Side-chain edits in a minibinder against a HicB family protein

A tyrosine on a β-strand is the one aromatic residue of this binding site, a surface rich in aspartate and glutamate that runs across several strands and a neighboring helix. The target is a predicted nuclease of the RNase H fold, from the HicB family of Gammaproteobacteria, and the binder is a helical protein of 77 residues. All structures described here, and all gains, losses and neutral effects, are computational estimates rather than measurements.

Target sequence: MNAQDYGITVRRVIEEGEPCFEARVRELPDVVEYADTFEEAYELAIDTIETTAEALAEQGRAMPGPQPPADDFSGRITLRVPKTLHRALAHLAEDEGVSLNQHIVTVLSYCQNAPYGAGTPES

Starting binder sequence: MEEQFRALMRRFRQLQRDPEPKSIFITVLMMKIRRFLPAARRQLPPRRLRVVERLSGLMLEELERMLAEARRREAAQ

Co-folded model of the target and the binder:
């Protein structure tokens, strides 16, 4: 077991009216640590993972293993768009002989590869 | 050293606020407090150490009561 392989996240928060850093562990949702610095919060999370593993082992209980961050990018997105935009996209896809999904993917790919501020869509 | 002790006390307060803390996390905090004390004895001046040891003892006494309650609750589930 290597505690560094766990999904530790550290973020700046306000706790009890004071700014500090909060560390959470994805595989152990009940674990939360707070410290004054990023490094200390991370180190507390490491220590708590190790101590939890020891406590569970003493009780003969299994510790959840580290799970690499799932590649949670399935390629599936759900959007809520105005009806007028939905209609326009559907008509353009039909005119070009492609599925609505293919048309949306093409548009998004084009925009992602364009420099920021390049090209303004025509009204 | 002092940041580590503050973190222990903060965790203790978090567990006190939880109406049903899980026994495993009570046990983890008790283990962390007990491991902290030898390091504190090596590093802290005697007056400061006395305070840290007294507060740690009070936390451990309360954690023992919380642990017994959590175990009874968990055995009933």
């Amino acid at each position: 077991m290597n505690a560094q392989d766990y999904g530790i996240t550290v973020r700046r928060v306000i706790e009890e009216g004071e700014p500090c850093f909060e560390a959470r562990v994805r595989e152990l949702p009940d674990v939360v640590e707070y410290a004054d610095t990023f490094e200390e919060a991370y180190e507390l999370a490491i220590d708590t993972i190790e101590t939890t593993a020891e406590a569970l082992a003493e009780q003969g209980r299994a510790m959840p293993g580290p799970q690499p961050p799932a590649d949670d990018f399935s390629g599936r997105i759900t959007l809520r768009v105005p009806k007028t935009l939905h209609r326009a996209l559907a008509h353009l896809a039909e005119d070009e002989g492609v599925s609505l999904n293919q048309h949306i993917v093409t548009v998004l790919s084009y925009c992602q590869n364009a420099p920021y501020g390049a090209g303004t869509p025509e009204s | 050293m002092e940041e580590q002790f503050r973190a222990l006390m903060r965790r203790f307060r978090q567990l006190q606020r939880d109406p049903e803390p899980k026994s495993i996390f009570i046990t983890v905090l008790m283990m962390k407090i007990r491991r902290f004390l030898p390091a504190a004895r090596r590093q802290l001046p005697p007056r400061r150490l006395r305070v840290v040891e007294r507060l740690s003892g009070l936390m451990l006494e309360e954690l023992e009561r919380m642990l017994a309650e959590a175990r009874r609750r968990e055995a009933a589930q």

Each candidate makes one edit to the parent sequence, the best binder so far, and is compared with it.

The first candidate, K22Y, replaces a binder loop lysine that lies against target D30 and forms a salt bridge with it. Predicted binding is reduced. The tyrosine variant cannot be placed reliably on the target, but the missing positive charge beside D30 is a likely cause.

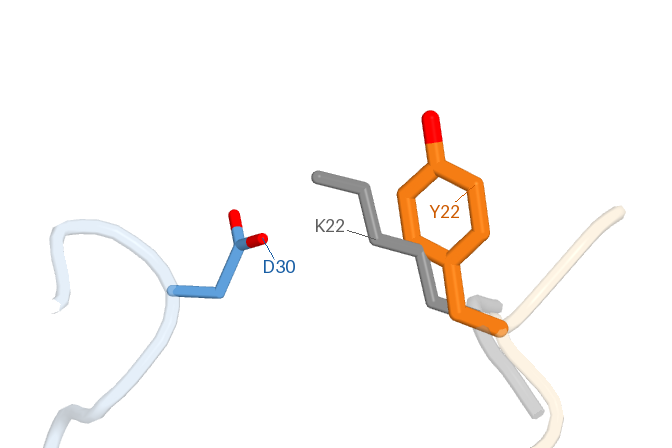
Binder edit K22Y near target D30, with the old side chain in gray, the new one in orange and target residues in blue. Dashes in these pictures mark polar contacts in a single prediction; only those that persist from model to model count as bonds in the text.

R13Y changes an arginine in binder helix 1 that only grazes target E16. The edit is predicted to be harmless, and the parent sequence is kept. Tyrosine grazes E16 too, suggesting that little depends on this marginal contact.

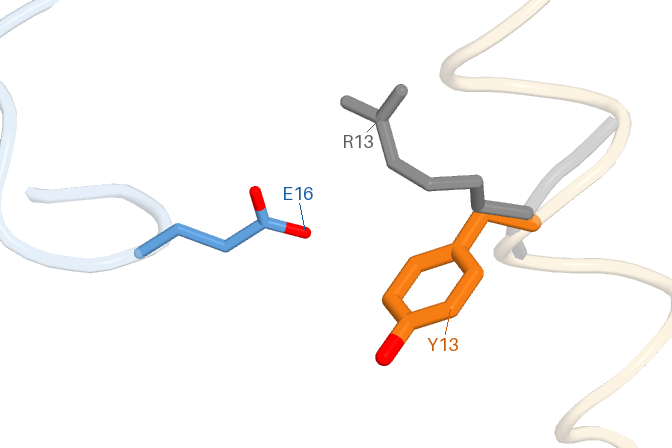
Binder edit R13Y beside target E16.

In binder helix 2, V28 rests against target T51 and T52. The V28Q candidate is predicted to bind far worse. Its position on the target is uncertain. A compact, nonpolar valine probably fits against the threonines in a way that a longer side chain with a polar tip cannot.

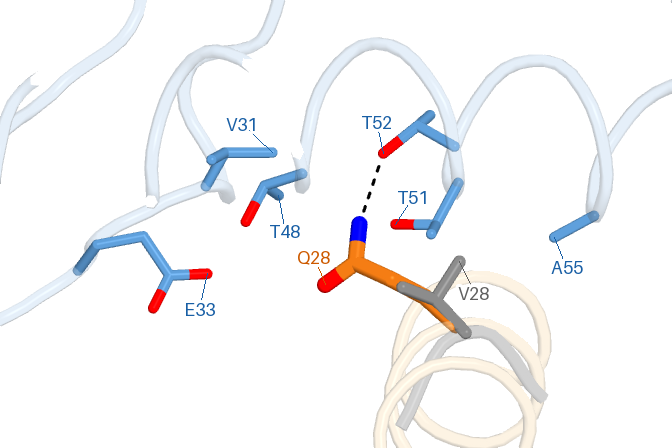
Binder edit V28Q with target residues including T48, T51, T52 and A55.

E3S removes a glutamate of binder helix 1 that sits close to two other negative charges, target D36 and E40. Predicted binding is improved, and the edit is carried forward. Serine makes only light contact with those residues, so the benefit most likely comes from relieving charge repulsion.

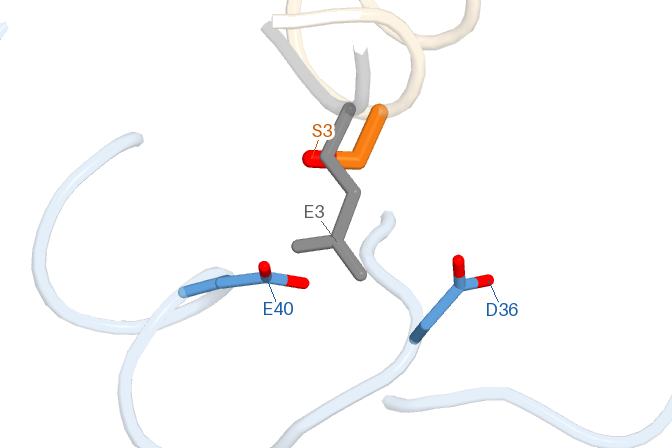
Binder edit E3S near target D36 and E40.

F25D puts aspartate in place of a phenylalanine in binder helix 2 whose ring covers target D30 and V31. The result is a large predicted loss. The new carboxylate lies near that of D30, and binder K32 loses its salt bridge to target D47. The edit seems to cost twice, removing nonpolar packing while adding repulsion.

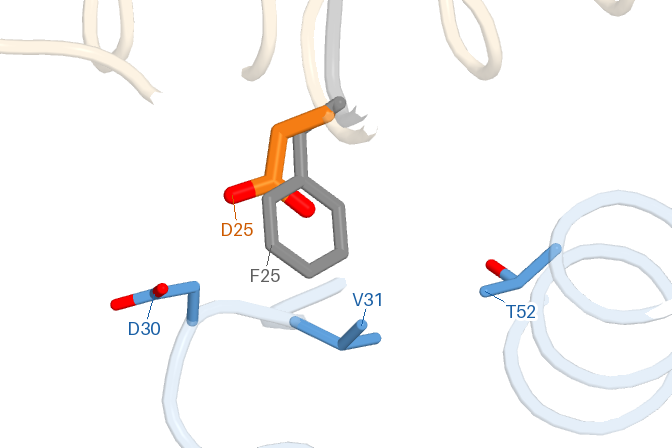
Binder edit F25D with target D30, V31 and T52.

Farther along the same helix, M31R changes a methionine that contacts target T51 and A55. Predicted binding is essentially unchanged, so methionine stays. Arginine preserves both contacts and adds a salt bridge to target E58. That pairing may only repay the cost of ordering a flexible side chain and stripping water from it.

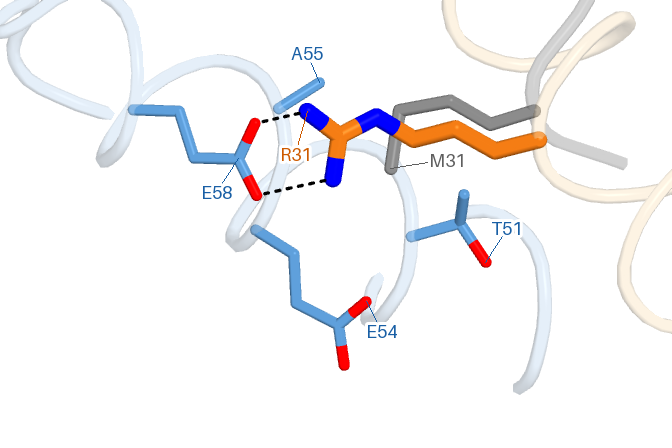
Binder edit M31R with target T51, E54, A55 and E58.

K32A shortens a lysine of binder helix 2 that forms salt bridges with target E33 and D47, hydrogen-bonds to target T48 and leans on target T51. It is predicted to impair binding severely. No dependable arrangement of the complex emerges, plausibly because alanine has neither the reach nor the charge to engage this polar cluster.

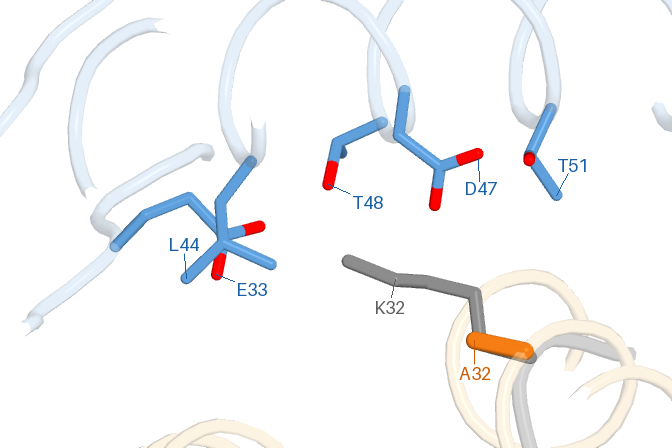
Binder edit K32A with target E33, L44, D47, T48 and T51.

R11K exchanges one basic residue for another in binder helix 1, where the arginine brushes target D30 and V32. The predicted effect is neutral, and arginine is retained. Lysine donates a hydrogen bond to the backbone of V32, suggesting that either long, positive side chain can serve at this strand in the present parent sequence.

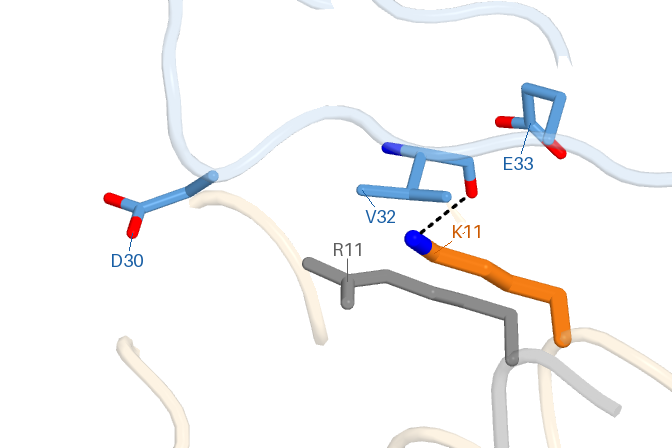
Binder edit R11K near target D30, V32 and E33.

L29H alters a leucine in binder helix 2 that has no lasting contact with the target. This candidate is predicted to bind better and becomes the parent sequence. Histidine has no steady target partner either. Elsewhere, binder Q14 comes to rest on target V32, while binder K32 gives up its salt bridge to target D47. A small shift of the helices is possible, but the contacts do not explain the result.

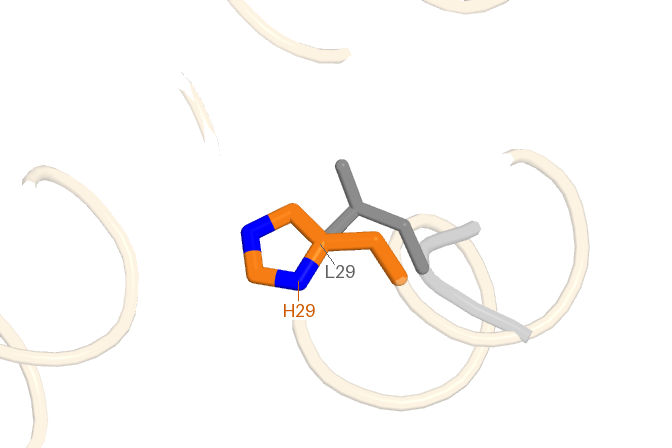
Binder edit L29H, with no target residue near enough to be drawn.

K32R substitutes arginine for the binder lysine that now pairs with target E33, hydrogen-bonds to target T48 and touches target T51. Predicted binding is sharply reduced. Arginine keeps the E33 and T48 interactions and restores the bridge to target D47, and binder Q14 gains contact with target Y34. However, binder position 32 no longer rests on T51, binder A7 parts from target L44, and binder M31 from target A55. The broader guanidinium group probably disturbs the surrounding fit, so positive charge alone appears insufficient.

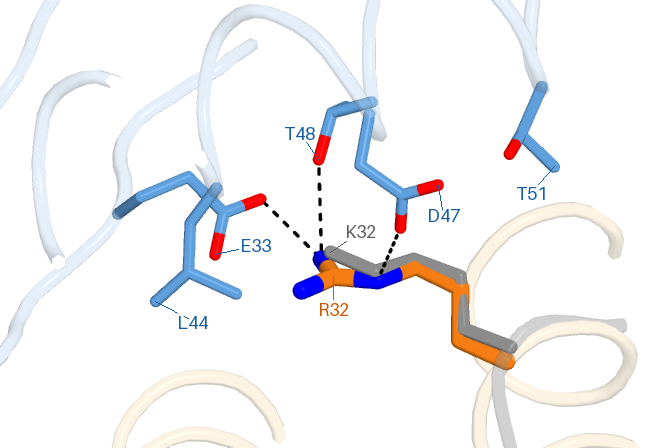
Binder edit K32R with target E33, L44, D47, T48 and T51.

In binder helix 1, R10 lies against Y34, the target's strand tyrosine, and forms a salt bridge with target D36. Reversing its charge with R10E is predicted to be very harmful. The variant has no reliable modelled placement. Glutamate would presumably be repelled by D36 and the other acids nearby, and would poorly replace arginine against the aromatic ring.

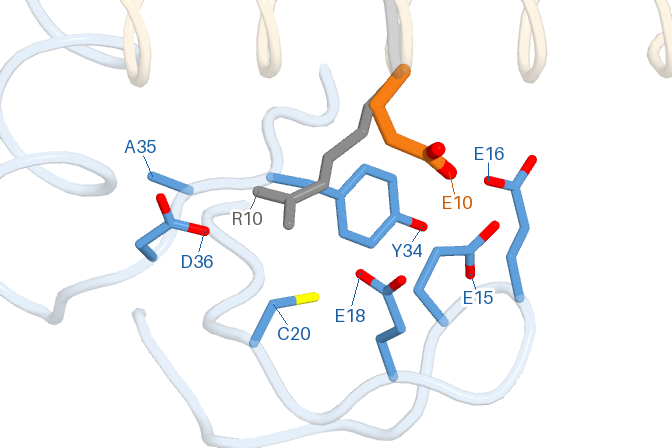
Binder edit R10E, laid onto the pose of the parent sequence, with target residues including E18, Y34 and D36.

K32T places a short, hydroxyl-bearing residue where the binder lysine reaches target E33, T48 and T51. A large predicted loss follows. Threonine merely skims T51, and binder Q14 loses its contact with target V32. Taken with the alanine and arginine candidates, this suggests that the position needs a positive charge on a long but slender side chain.

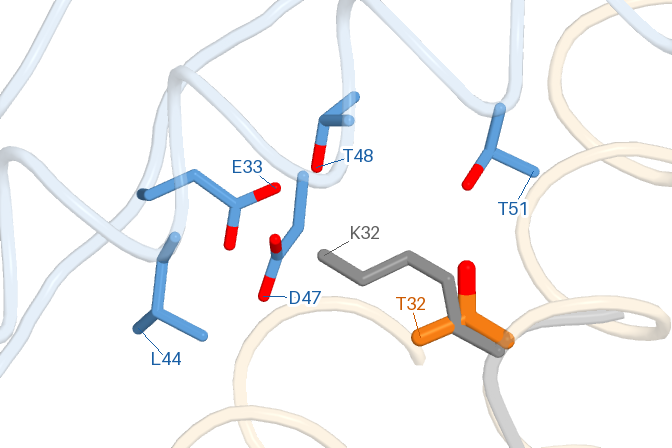
Binder edit K32T with target E33, L44, D47, T48 and T51.

L15M changes a leucine of binder helix 1 that does not consistently touch the target. The edit is predicted to be helpful and joins the parent sequence. Methionine likewise makes no steady contact, but binder R11 now lies against target V32 and hydrogen-bonds to its backbone, and binder Q14 meets target Y34. Packing is lost between binder A7 and target L44, and between binder K32 and target T51. The more flexible methionine may let helix 1 settle against the target strand.

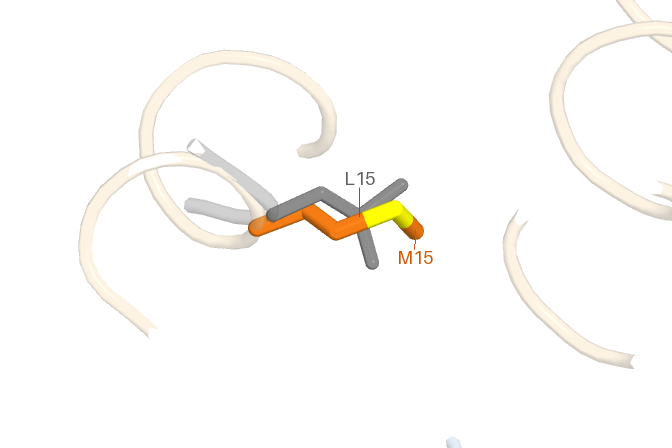
Binder edit L15M, with no target residue within drawing distance.

R11H replaces the binder arginine that at this stage packs against target V32 and hydrogen-bonds to the backbone of target D30 and V32. The candidate is predicted to bind much worse. Histidine makes only glancing contact with target V32 and E33, and binder R10 no longer rests on target Y34. Unlike arginine or lysine, the shorter and mostly neutral histidine seems unable to engage the backbone carbonyls.

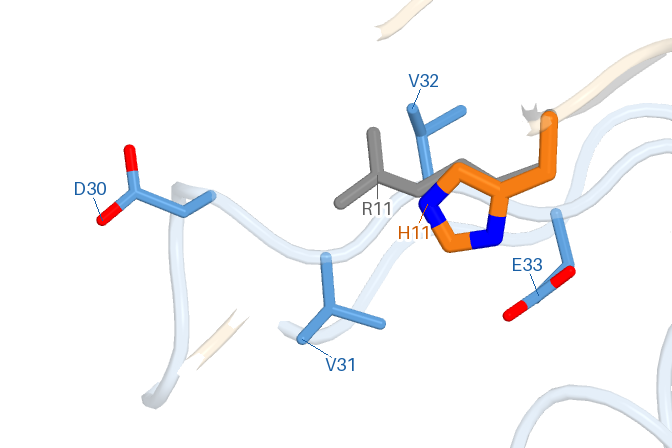
Binder edit R11H with target D30, V31, V32 and E33.

A7K lengthens an alanine in binder helix 1 that lightly touches target Y34 and L44. Predicted binding is greatly reduced. Lysine contacts target A35 and L44 and forms a salt bridge with target E40. Meanwhile, binder S3 loses its hydrogen bond to E40, binder R10 its salt bridge to target D36, and binder R11 its hydrogen bond to the backbone of target V32. The added bulk likely displaces the helix, outweighing an otherwise suitable charge.

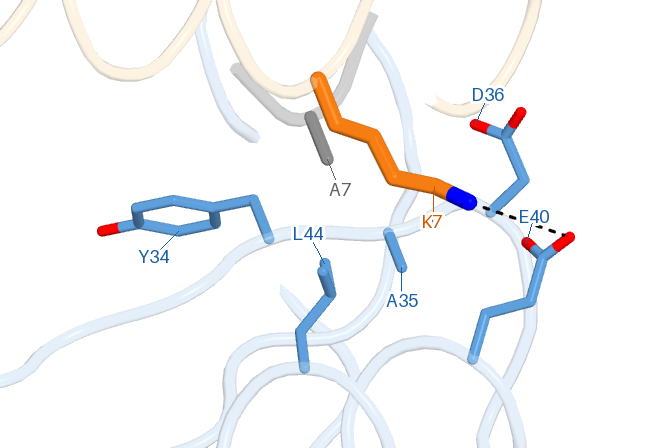
Binder edit A7K with target Y34, A35, D36, E40 and L44.

V28Y introduces an aromatic ring where the binder valine meets target T51 and T52. It is predicted to impair binding heavily. As with glutamine, the bound arrangement is unresolved, and both results are consistent with a space too tight for a larger side chain.

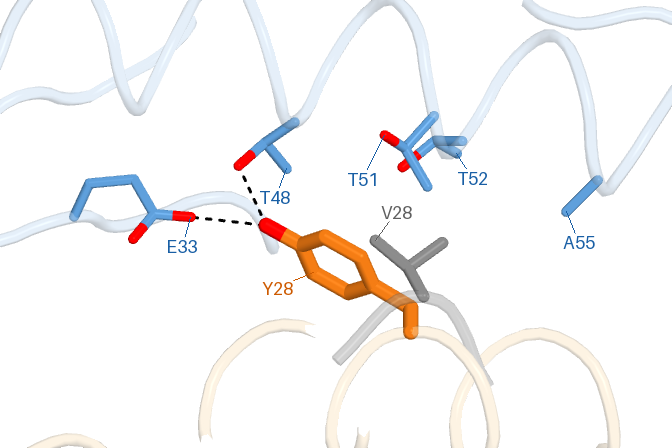
Binder edit V28Y with target E33, T48, T51, T52 and A55.

The best design overall carries E3S, L29H and L15M, and is predicted to bind far better than the starting binder, with a confidently modelled interface.

Final binder sequence: MESQFRALMRRFRQMQRDPEPKSIFITVHMMKIRRFLPAARRQLPPRRLRVVERLSGLMLEELERMLAEARRREAAQ

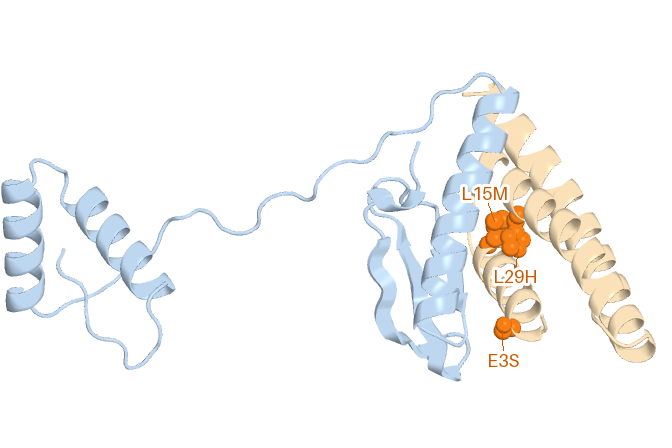
The whole final complex, with the target in pale blue, the binder in pale orange and the side chains that differ from the start as orange spheres.

Against this target, the predictions favor a binder that presents positive side chains to the acidic strands and loops. On binder helix 1, arginine at position 10 lies on target Y34 and pairs with target E18 and D36. Position 11 suits a long, basic hydrogen-bond donor that reaches the target backbone around V32. Binder R6, R13 and R17 add salt bridges, although position 13 tolerates tyrosine in the starting binder. In the binder loop, a lysine at position 22 complements target D30.

On binder helix 2, the predictions favor close shape matching: phenylalanine at 25 over target D30 and V31, compact valine at 28 against target T51 and T52, and lysine at 32 for target E33 and T48. Position 31 accepts either methionine or arginine. Methionine at binder position 15 and histidine at 29 are also favored, apparently through indirect effects.

The models disfavor acidic residues at binder positions 3, 10 and 25, which all face target carboxylates, and prefer a small, neutral serine at 3. They also disfavor added bulk at 7 and 28, and every tested replacement of the lysine at 32. An extra salt bridge brings no predicted gain in these candidates, and where it comes at the expense of neighboring contacts, predicted binding is much worse.